User: The target is a YCII-related domain-containing protein from Aeromicrobium endophyticum.

Target sequence: MSLFMVQYAYSVGGEERQYVRPKHAGYLASLEESGALVLSGPYADGMGAVFLYRAVDREACESLVRADPFWQGGFVDEWSVREFLVGFGLPDETDRVVVPEGFVFEYPET

Starting nanobody, numbered sequentially along the chain: EVQLVESGGGLVQAGGSLRLSCVASGISISLKRMAWYRQPPGNERDWVATIKPDGTYYADSVKGRFTVSRDNAKNTLYLQMNSLEPEDTATYYCWDVKSSIWGQGTLVTVSS

In silico complex, binder last:
Amino acid sequence: MSLFMVQYAYSVGGEERQYVRPKHAGYLASLEESGALVLSGPYADGMGAVFLYRAVDREACESLVRADPFWQGGFVDEWSVREFLVGFGLPDETDRVVVPEGFVFEYPET
Amino acid sequence: EVQLVESGGGLVQAGGSLRLSCVASGISISLKRMAWYRQPPGNERDWVATIKPDGTYYADSVKGRFTVSRDNAKNTLYLQMNSLEPEDTATYYCWDVKSSIWGQGTLVTVSS
């Protein structure tokens, strides 16, 4: 199993995809429960998102991306996949925030 | 001024077909990112389909039954709806992604 960092870029604001967001969130929640998703979240400007996947290889990771309702709906304007090696820090439950309609993430600075 | 006017809705029996039209004025829809949304009675608005220069995209609930297309000469976006189900009952809206302008919509009612 390897880790893969996936990034999305959106060229328009979240109004376009807001009605699909519950399905997207449900998909990610299922992957988190199975151990296939380590962390994810939108950038604070709302124009992109990051996903850290656990998969056997790049092709398996790409299959997880292609099953995402946001990807299937054409809302992702650009995306990338890069194998990721953890040097420092691992997310834990105390770093998780409730993401409201206008979502804002707060992370420790390091 | 940009306007989008939907039409072609009506009452249809389950298994039937309808084609919705969205006539644009004040913009050209050629090579534009355009979308269809719907609002079922008493429910939230929901995404149906998007057409982009690179292709077409569909919600899982309509994939294989609905087809989005456009006629550049008529500046018109279409939604061909086949194998209609009662769950497809909704007001349908077209939407220009950049302008955030919604029309009045066109009502589709699918009876069993």

All structures and outcomes here are computed by predicting complexes and comparing their interfaces, and none is measured.

What does R33→H/K52→H do to the binder?

Model: This variant is predicted to bind far more weakly than the starting design, which remains the template. Binder R33, in CDR1, forms salt bridges with target E16 and D77. Binder K52, in CDR2, also pairs with target D77 and hydrogen-bonds to the G74 backbone. With histidines, the binder cannot be placed reliably. Histidine is shorter and mostly neutral, so it probably serves these acidic partners poorly, though the two effects cannot be separated.

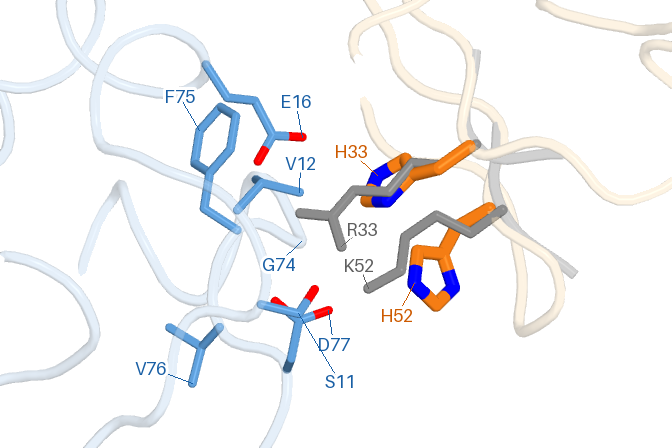
R33→H/K52→H is laid onto the template's pose, with old side chains gray, new ones orange and target residues, including E16, G74 and D77, blue. These views use one predicted model apiece and draw its polar contacts as dashes; the text follows the consensus of the predictions, so the two can differ.

User: What about K98→S/S100→V in CDR3?

Model: It scores far below the template and is set aside. Binder K98 rests against target V12, and binder S100 hydrogen-bonds to target E15. Serine offers less packing surface than lysine, and valine has no hydroxyl. Either loss could matter, but the variant has no dependable pose to inspect.

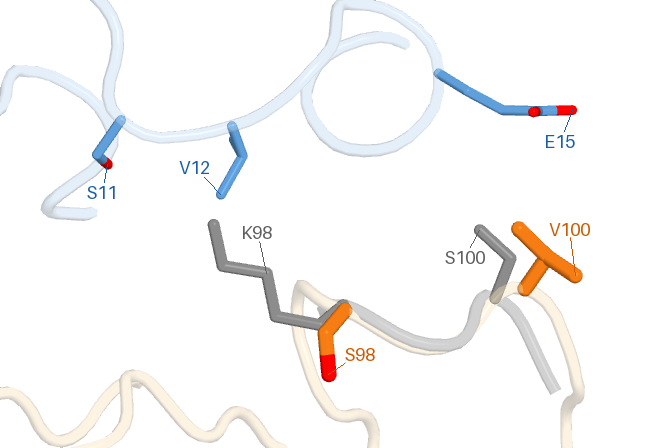
K98→S/S100→V is shown beside target S11, V12 and E15.

User: How does W95→V, also in CDR3, fare?

Model: It is predicted to bind more tightly and becomes the template. The tryptophan lies against target E15 and E16, whereas valine makes no consistent target contact, and the hydrogen bond from binder S100 to target E15 disappears too. These losses do not explain the gain. Possibly the bulky ring fits awkwardly beside this acidic stretch of helix.

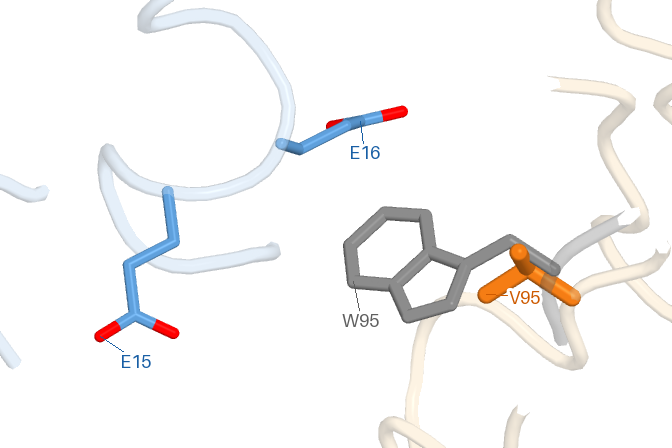
W95→V is shown with target E15 and E16.

User: With V95 in place, what does K52→R/Y57→D do?

Model: The pair scores far below the template and is not kept. The binder shifts: R52 leans on target W71 in place of lysine's bonds to G74 and D77, while binder D57 touches target Q72 instead of covering G73 and G74 as tyrosine does. Binder R33 and V97 gain contacts with target G74, and binder W47 with target Q72. However, target E16 loses its bonds to binder R33 and Y37, and target F75 loses binder W47.

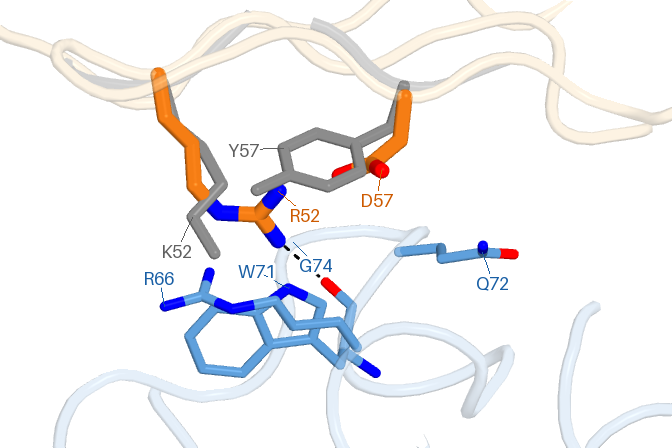
K52→R/Y57→D appears near target R66, W71, Q72 and G74, with the old binder laid onto the new pose.

User: And V97→I in CDR3?

Model: Isoleucine is predicted to make the nanobody bind more weakly, so V97 stays. Both side chains sit against target V12 and E16, so the contacts give no clear reason. The extra carbon may be hard to accommodate.

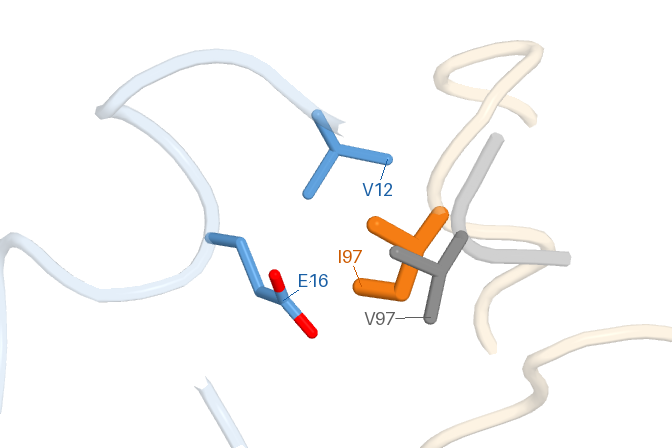
V97→I is shown next to target V12 and E16.

User: What happens with R33→L?

Model: It scores far below the template, which keeps R33. Here the arginine hydrogen-bonds to target S11 as well as pairing with E16 and D77. Leucine's side chain supplies neither charge nor hydrogen bonds, which plausibly explains why no reliable binding arrangement emerges.

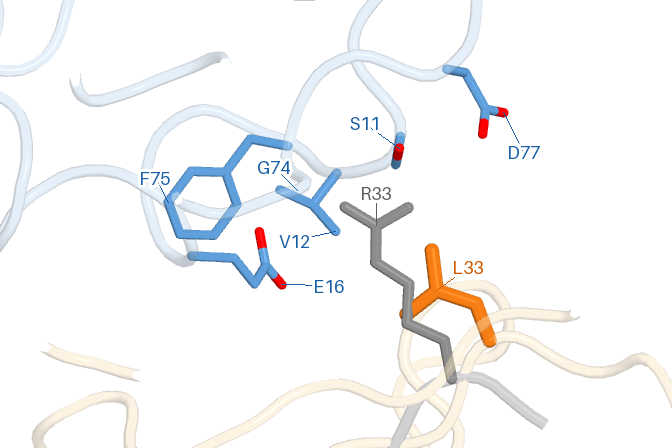
R33→L is shown among target residues including S11, E16 and D77.

User: How about Y57→S in CDR2?

Model: This variant is predicted to bind much more weakly and is dropped. Binder Y57 covers target G73 and G74, and with serine the binder's placement becomes uncertain. Glycines leave the backbone exposed for a flat ring to lie on, and serine is probably too small to substitute.

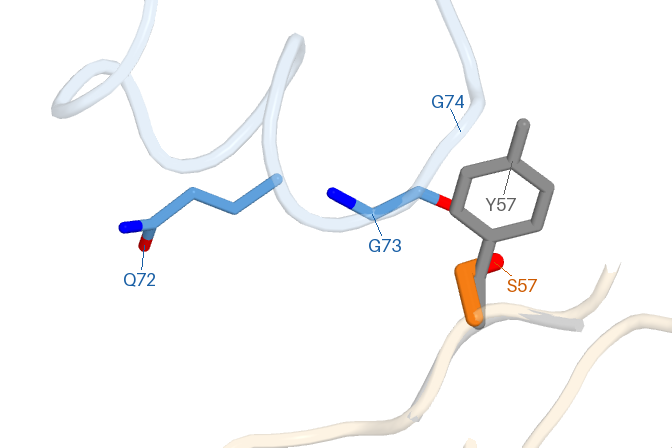
Y57→S is laid onto the template's pose beside target Q72, G73 and G74.

User: What does K52→R do alone?

Model: It scores far below the template, so K52 stays. Arginine again trades lysine's bonds to target G74 and D77 for contact with W71, and the pose moves. Binder R33 gains hydrogen bonds to the backbone of target G74 and V76 but loses its salt bridge to E16. Binder Y37 loses the target E16 backbone, and binder W47 leaves target F75. Keeping the positive charge is evidently not enough.

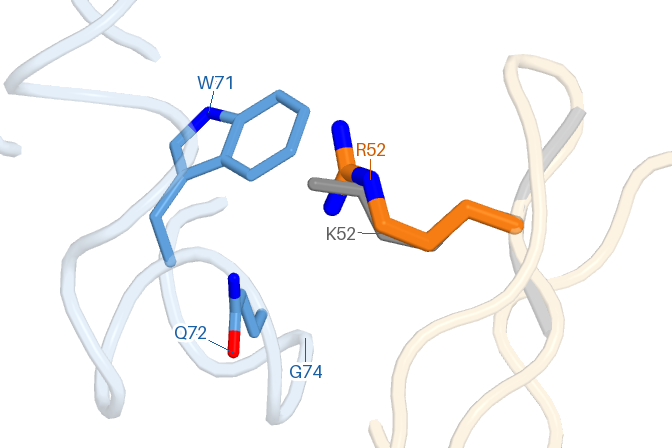
K52→R appears near target W71, Q72 and G74, with the old binder laid onto the new pose.

User: And Y57→M?

Model: The methionine variant is predicted to bind far more weakly, leaving the template unchanged. Tyrosine's contact with target G73 and G74 gives way to an unresolved pose. A flexible hydrophobic chain apparently cannot replace the ring and its hydroxyl.

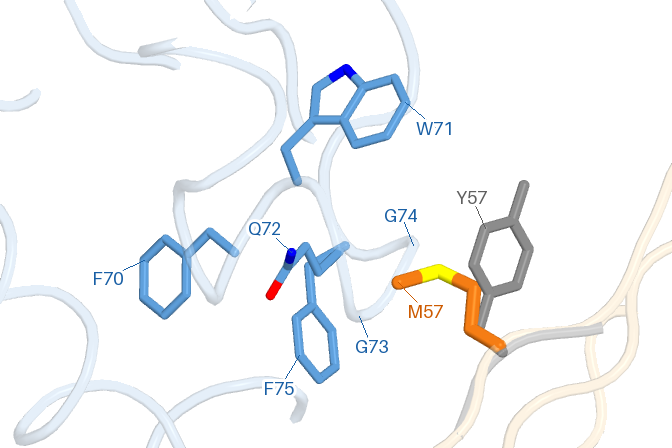
Y57→M is laid onto the template's pose along target F70 through F75.

User: What comes of K52→G/K98→Q?

Model: This variant scores above the template and takes its place. Binder G52 has no lasting target contact, giving up lysine's bonds to G74 and D77. Binder Q98 only grazes target S11, V12, G13 and D77, where lysine packs against V12. The pose shifts, and binder R33 now lies against target G74 and hydrogen-bonds to the G74 and V76 backbone. Target E16 loses its bonds to binder R33 and Y37, and target F75 loses binder W47.

Those same changes accompany K52→R, so they cannot explain the gain alone. Perhaps glycine lets CDR2 settle into this pose where arginine crowds it, but neither substitution is tested alone, and the credit belongs to the pair.

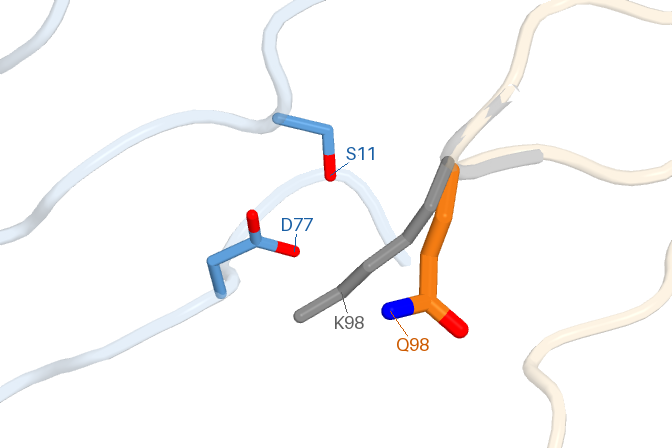
K98→Q appears near target S11 and D77, with the old binder laid onto the new pose.

User: On the template carrying G52, V95 and Q98, what does R33→K/D54→S do?

Model: It is predicted to bind far more weakly and is discarded. Binder R33 now hydrogen-bonds to target S11 and the backbone of G74 and V76 while pairing with D77. Binder D54, in CDR2, touches and hydrogen-bonds to target W71. The variant has no trustworthy pose. Lysine probably cannot reach as many partners as arginine's branched tip, although losing D54 may also contribute.

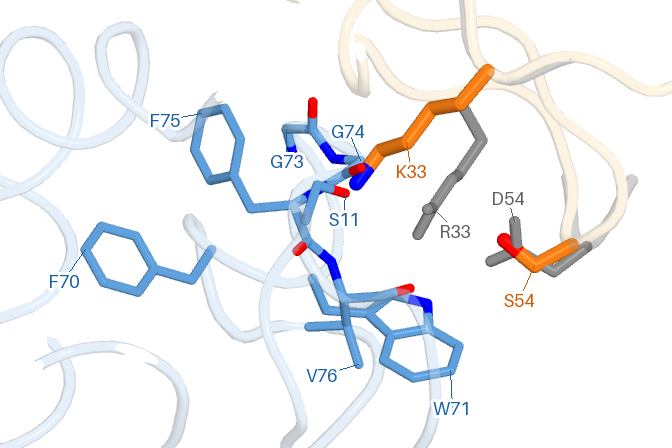
R33→K/D54→S is laid onto the template's pose near target S11, W71, G74 and V76.

User: What about R33→F?

Model: Phenylalanine scores far below arginine, which is retained. The binder no longer settles convincingly on the target. The ring supplies bulk but cannot reproduce the bonds to target S11, G74, V76 and D77, suggesting that this site needs polar chemistry.

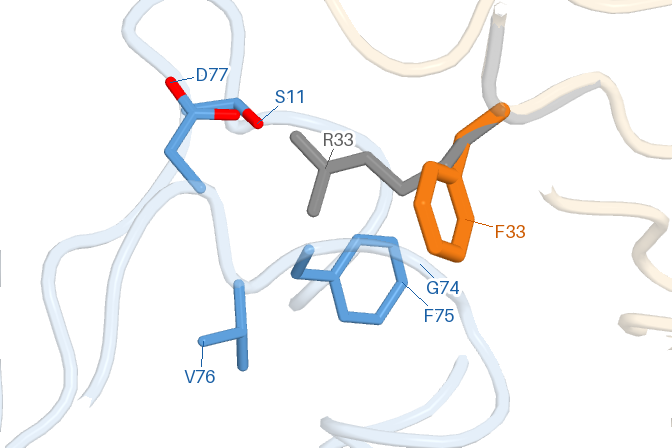
R33→F is laid onto the template's pose near target S11, G74, V76 and D77.

User: How does T50→L/Y57→K in CDR2 compare?

Model: Predicted binding is much weaker, and the template stands. Binder T50 hydrogen-bonds to the backbone of target Q72 and G73. In the current pose, binder Y57 hydrogen-bonds to target W71 and rests on W71 and Q72. Leucine removes a hydroxyl and adds bulk close to the target backbone, while lysine removes the ring. Either could account for the variant's uncertain placement.

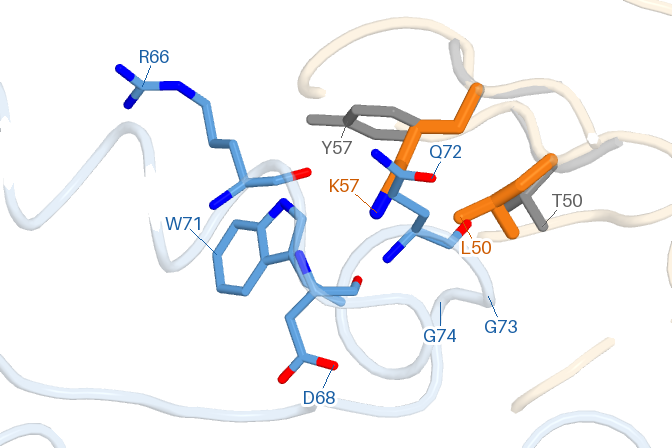
T50→L/Y57→K is laid onto the template's pose near target W71, Q72 and G73.

User: And D54→S/Y57→E?

Model: Together they score far below the template, so neither is adopted. Binder D54 and Y57 both touch and hydrogen-bond to target W71, and no clear pose survives their replacement. Moving the negative charge from position 54 to 57 seems not to preserve that hold.

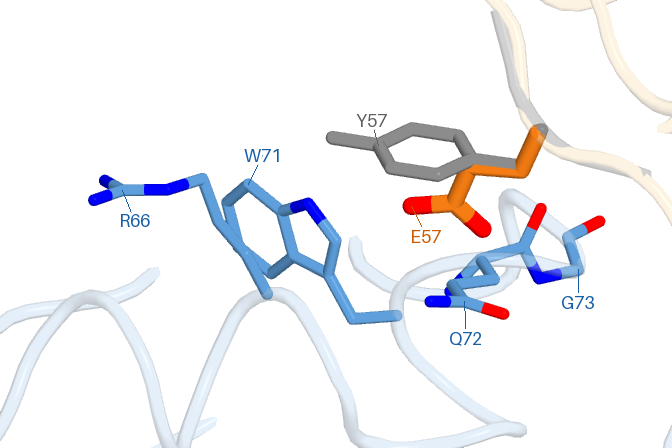
Y57→E is laid onto the template's pose beside target R66, W71, Q72 and G73.

User: What is the result of R33→N/D54→T?

Model: The variant is predicted to bind far more weakly and is not carried forward. Its own contacts cannot be assigned reliably. Asparagine can form hydrogen bonds, but it is neutral and probably too short to span target S11, G74, V76 and D77 as arginine does. Threonine may also disturb the contact between binder position 54 and target W71.

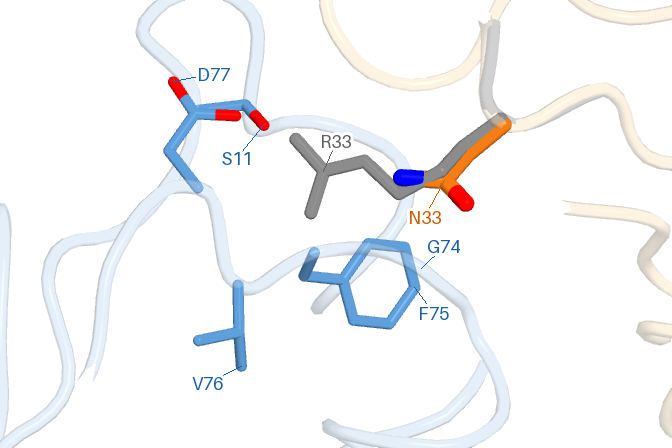
R33→N is laid onto the template's pose near target S11, G74, V76 and D77.

User: How about Y57→M/Y58→R?

Model: This scores far below the template, and both tyrosines stay. Binder Y57 engages target W71 and Q72, whereas binder Y58 has no stable target contact. The variant's pose is unresolved. Methionine's poor showing on the earlier template makes it a likely cause, but an indirect effect of arginine remains possible.

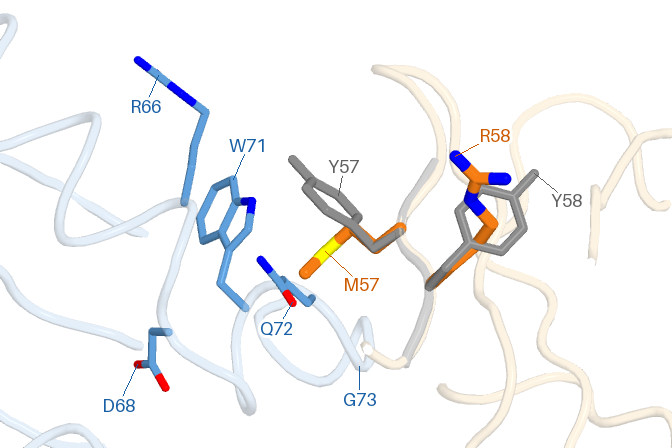
Y57→M/Y58→R is laid onto the template's pose near target R66, D68, W71 and Q72.

User: What does D54→L/S100→N do?

Model: It is predicted to bind much more weakly, so the template is unchanged. Leucine cannot keep the hydrogen bond from binder D54 to target W71. Binder S100 now sits against target G13 and hydrogen-bonds to E16, where the larger asparagine may fit poorly. With no credible pose and no single substitutions to compare, the cause stays open.

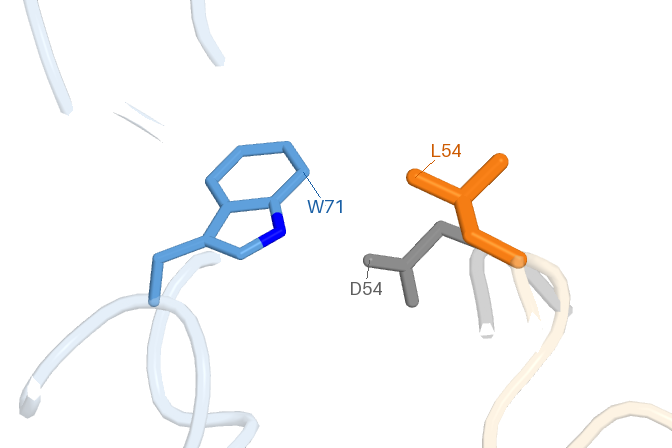
D54→L is laid onto the template's pose beside target W71.

User: And Y57→D/V95→W?

Model: The combination scores far below the template and is rejected. Aspartate removes the binder's ring from target W71 and Q72, while tryptophan restores bulk where binder V95 now touches target E16. The prediction leaves the binder's position in doubt. Earlier variants make both substitutions suspect, but their shares are unknown.

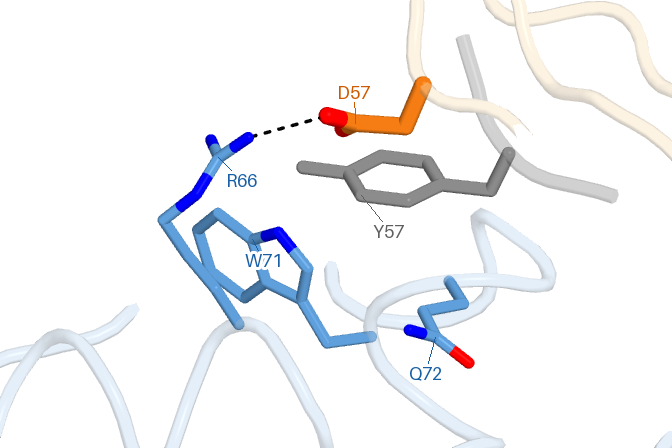
Y57→D is shown with target R66, W71 and Q72.

User: Which design is best overall?

Model: The nanobody carrying K52→G/W95→V/K98→Q is best. It is predicted to bind far more tightly than the starting design, with moderate confidence in its modelled interface.

Final sequence: EVQLVESGGGLVQAGGSLRLSCVASGISISLKRMAWYRQPPGNERDWVATIGPDGTYYADSVKGRFTVSRDNAKNTLYLQMNSLEPEDTATYYCVDVQSSIWGQGTLVTVSS

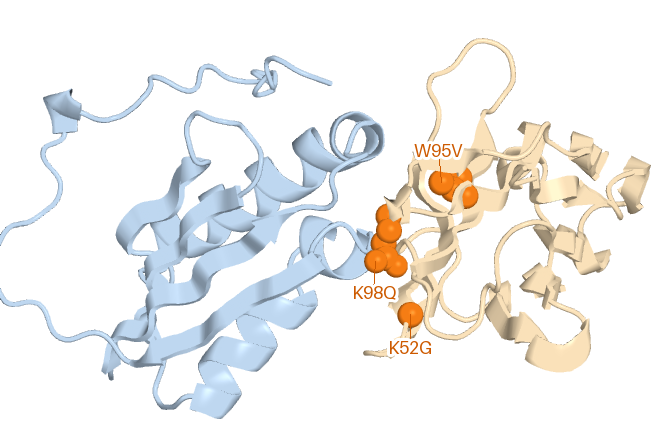
The whole final complex shows the target in pale blue and the binder in pale orange, with side chains that differ from the start as orange spheres.

User: What does this target want from a binder?

Model: The predictions favor arginine at binder position 33, where one long, charged side chain reaches target D77, S11 and the backbone of G74 and V76. They also favor tyrosine at binder position 57, against the helical target residues W71 and Q72. Every variant replacing either scores far below its template, including the single substitutions.

Small polar residues at binder T50, D54 and S100 add hydrogen bonds to the target's Q72 and G73 backbone, W71 and E16, respectively, although the evidence for keeping them comes only from paired substitutions. The binder's framework residues Y37, R45, W47 and W102 together cover target E16, Y19, V20, Q72 and G73, but their replacement is untested.

Elsewhere, the predictions favor modest size in the binder: valine over tryptophan at 95, valine over isoleucine at 97, and glycine at 52 together with glutamine at 98. They argue against arginine at 52, against extra bulk at 95 and 97, and against assuming that a similar charge or a greater number of contacts makes a better design.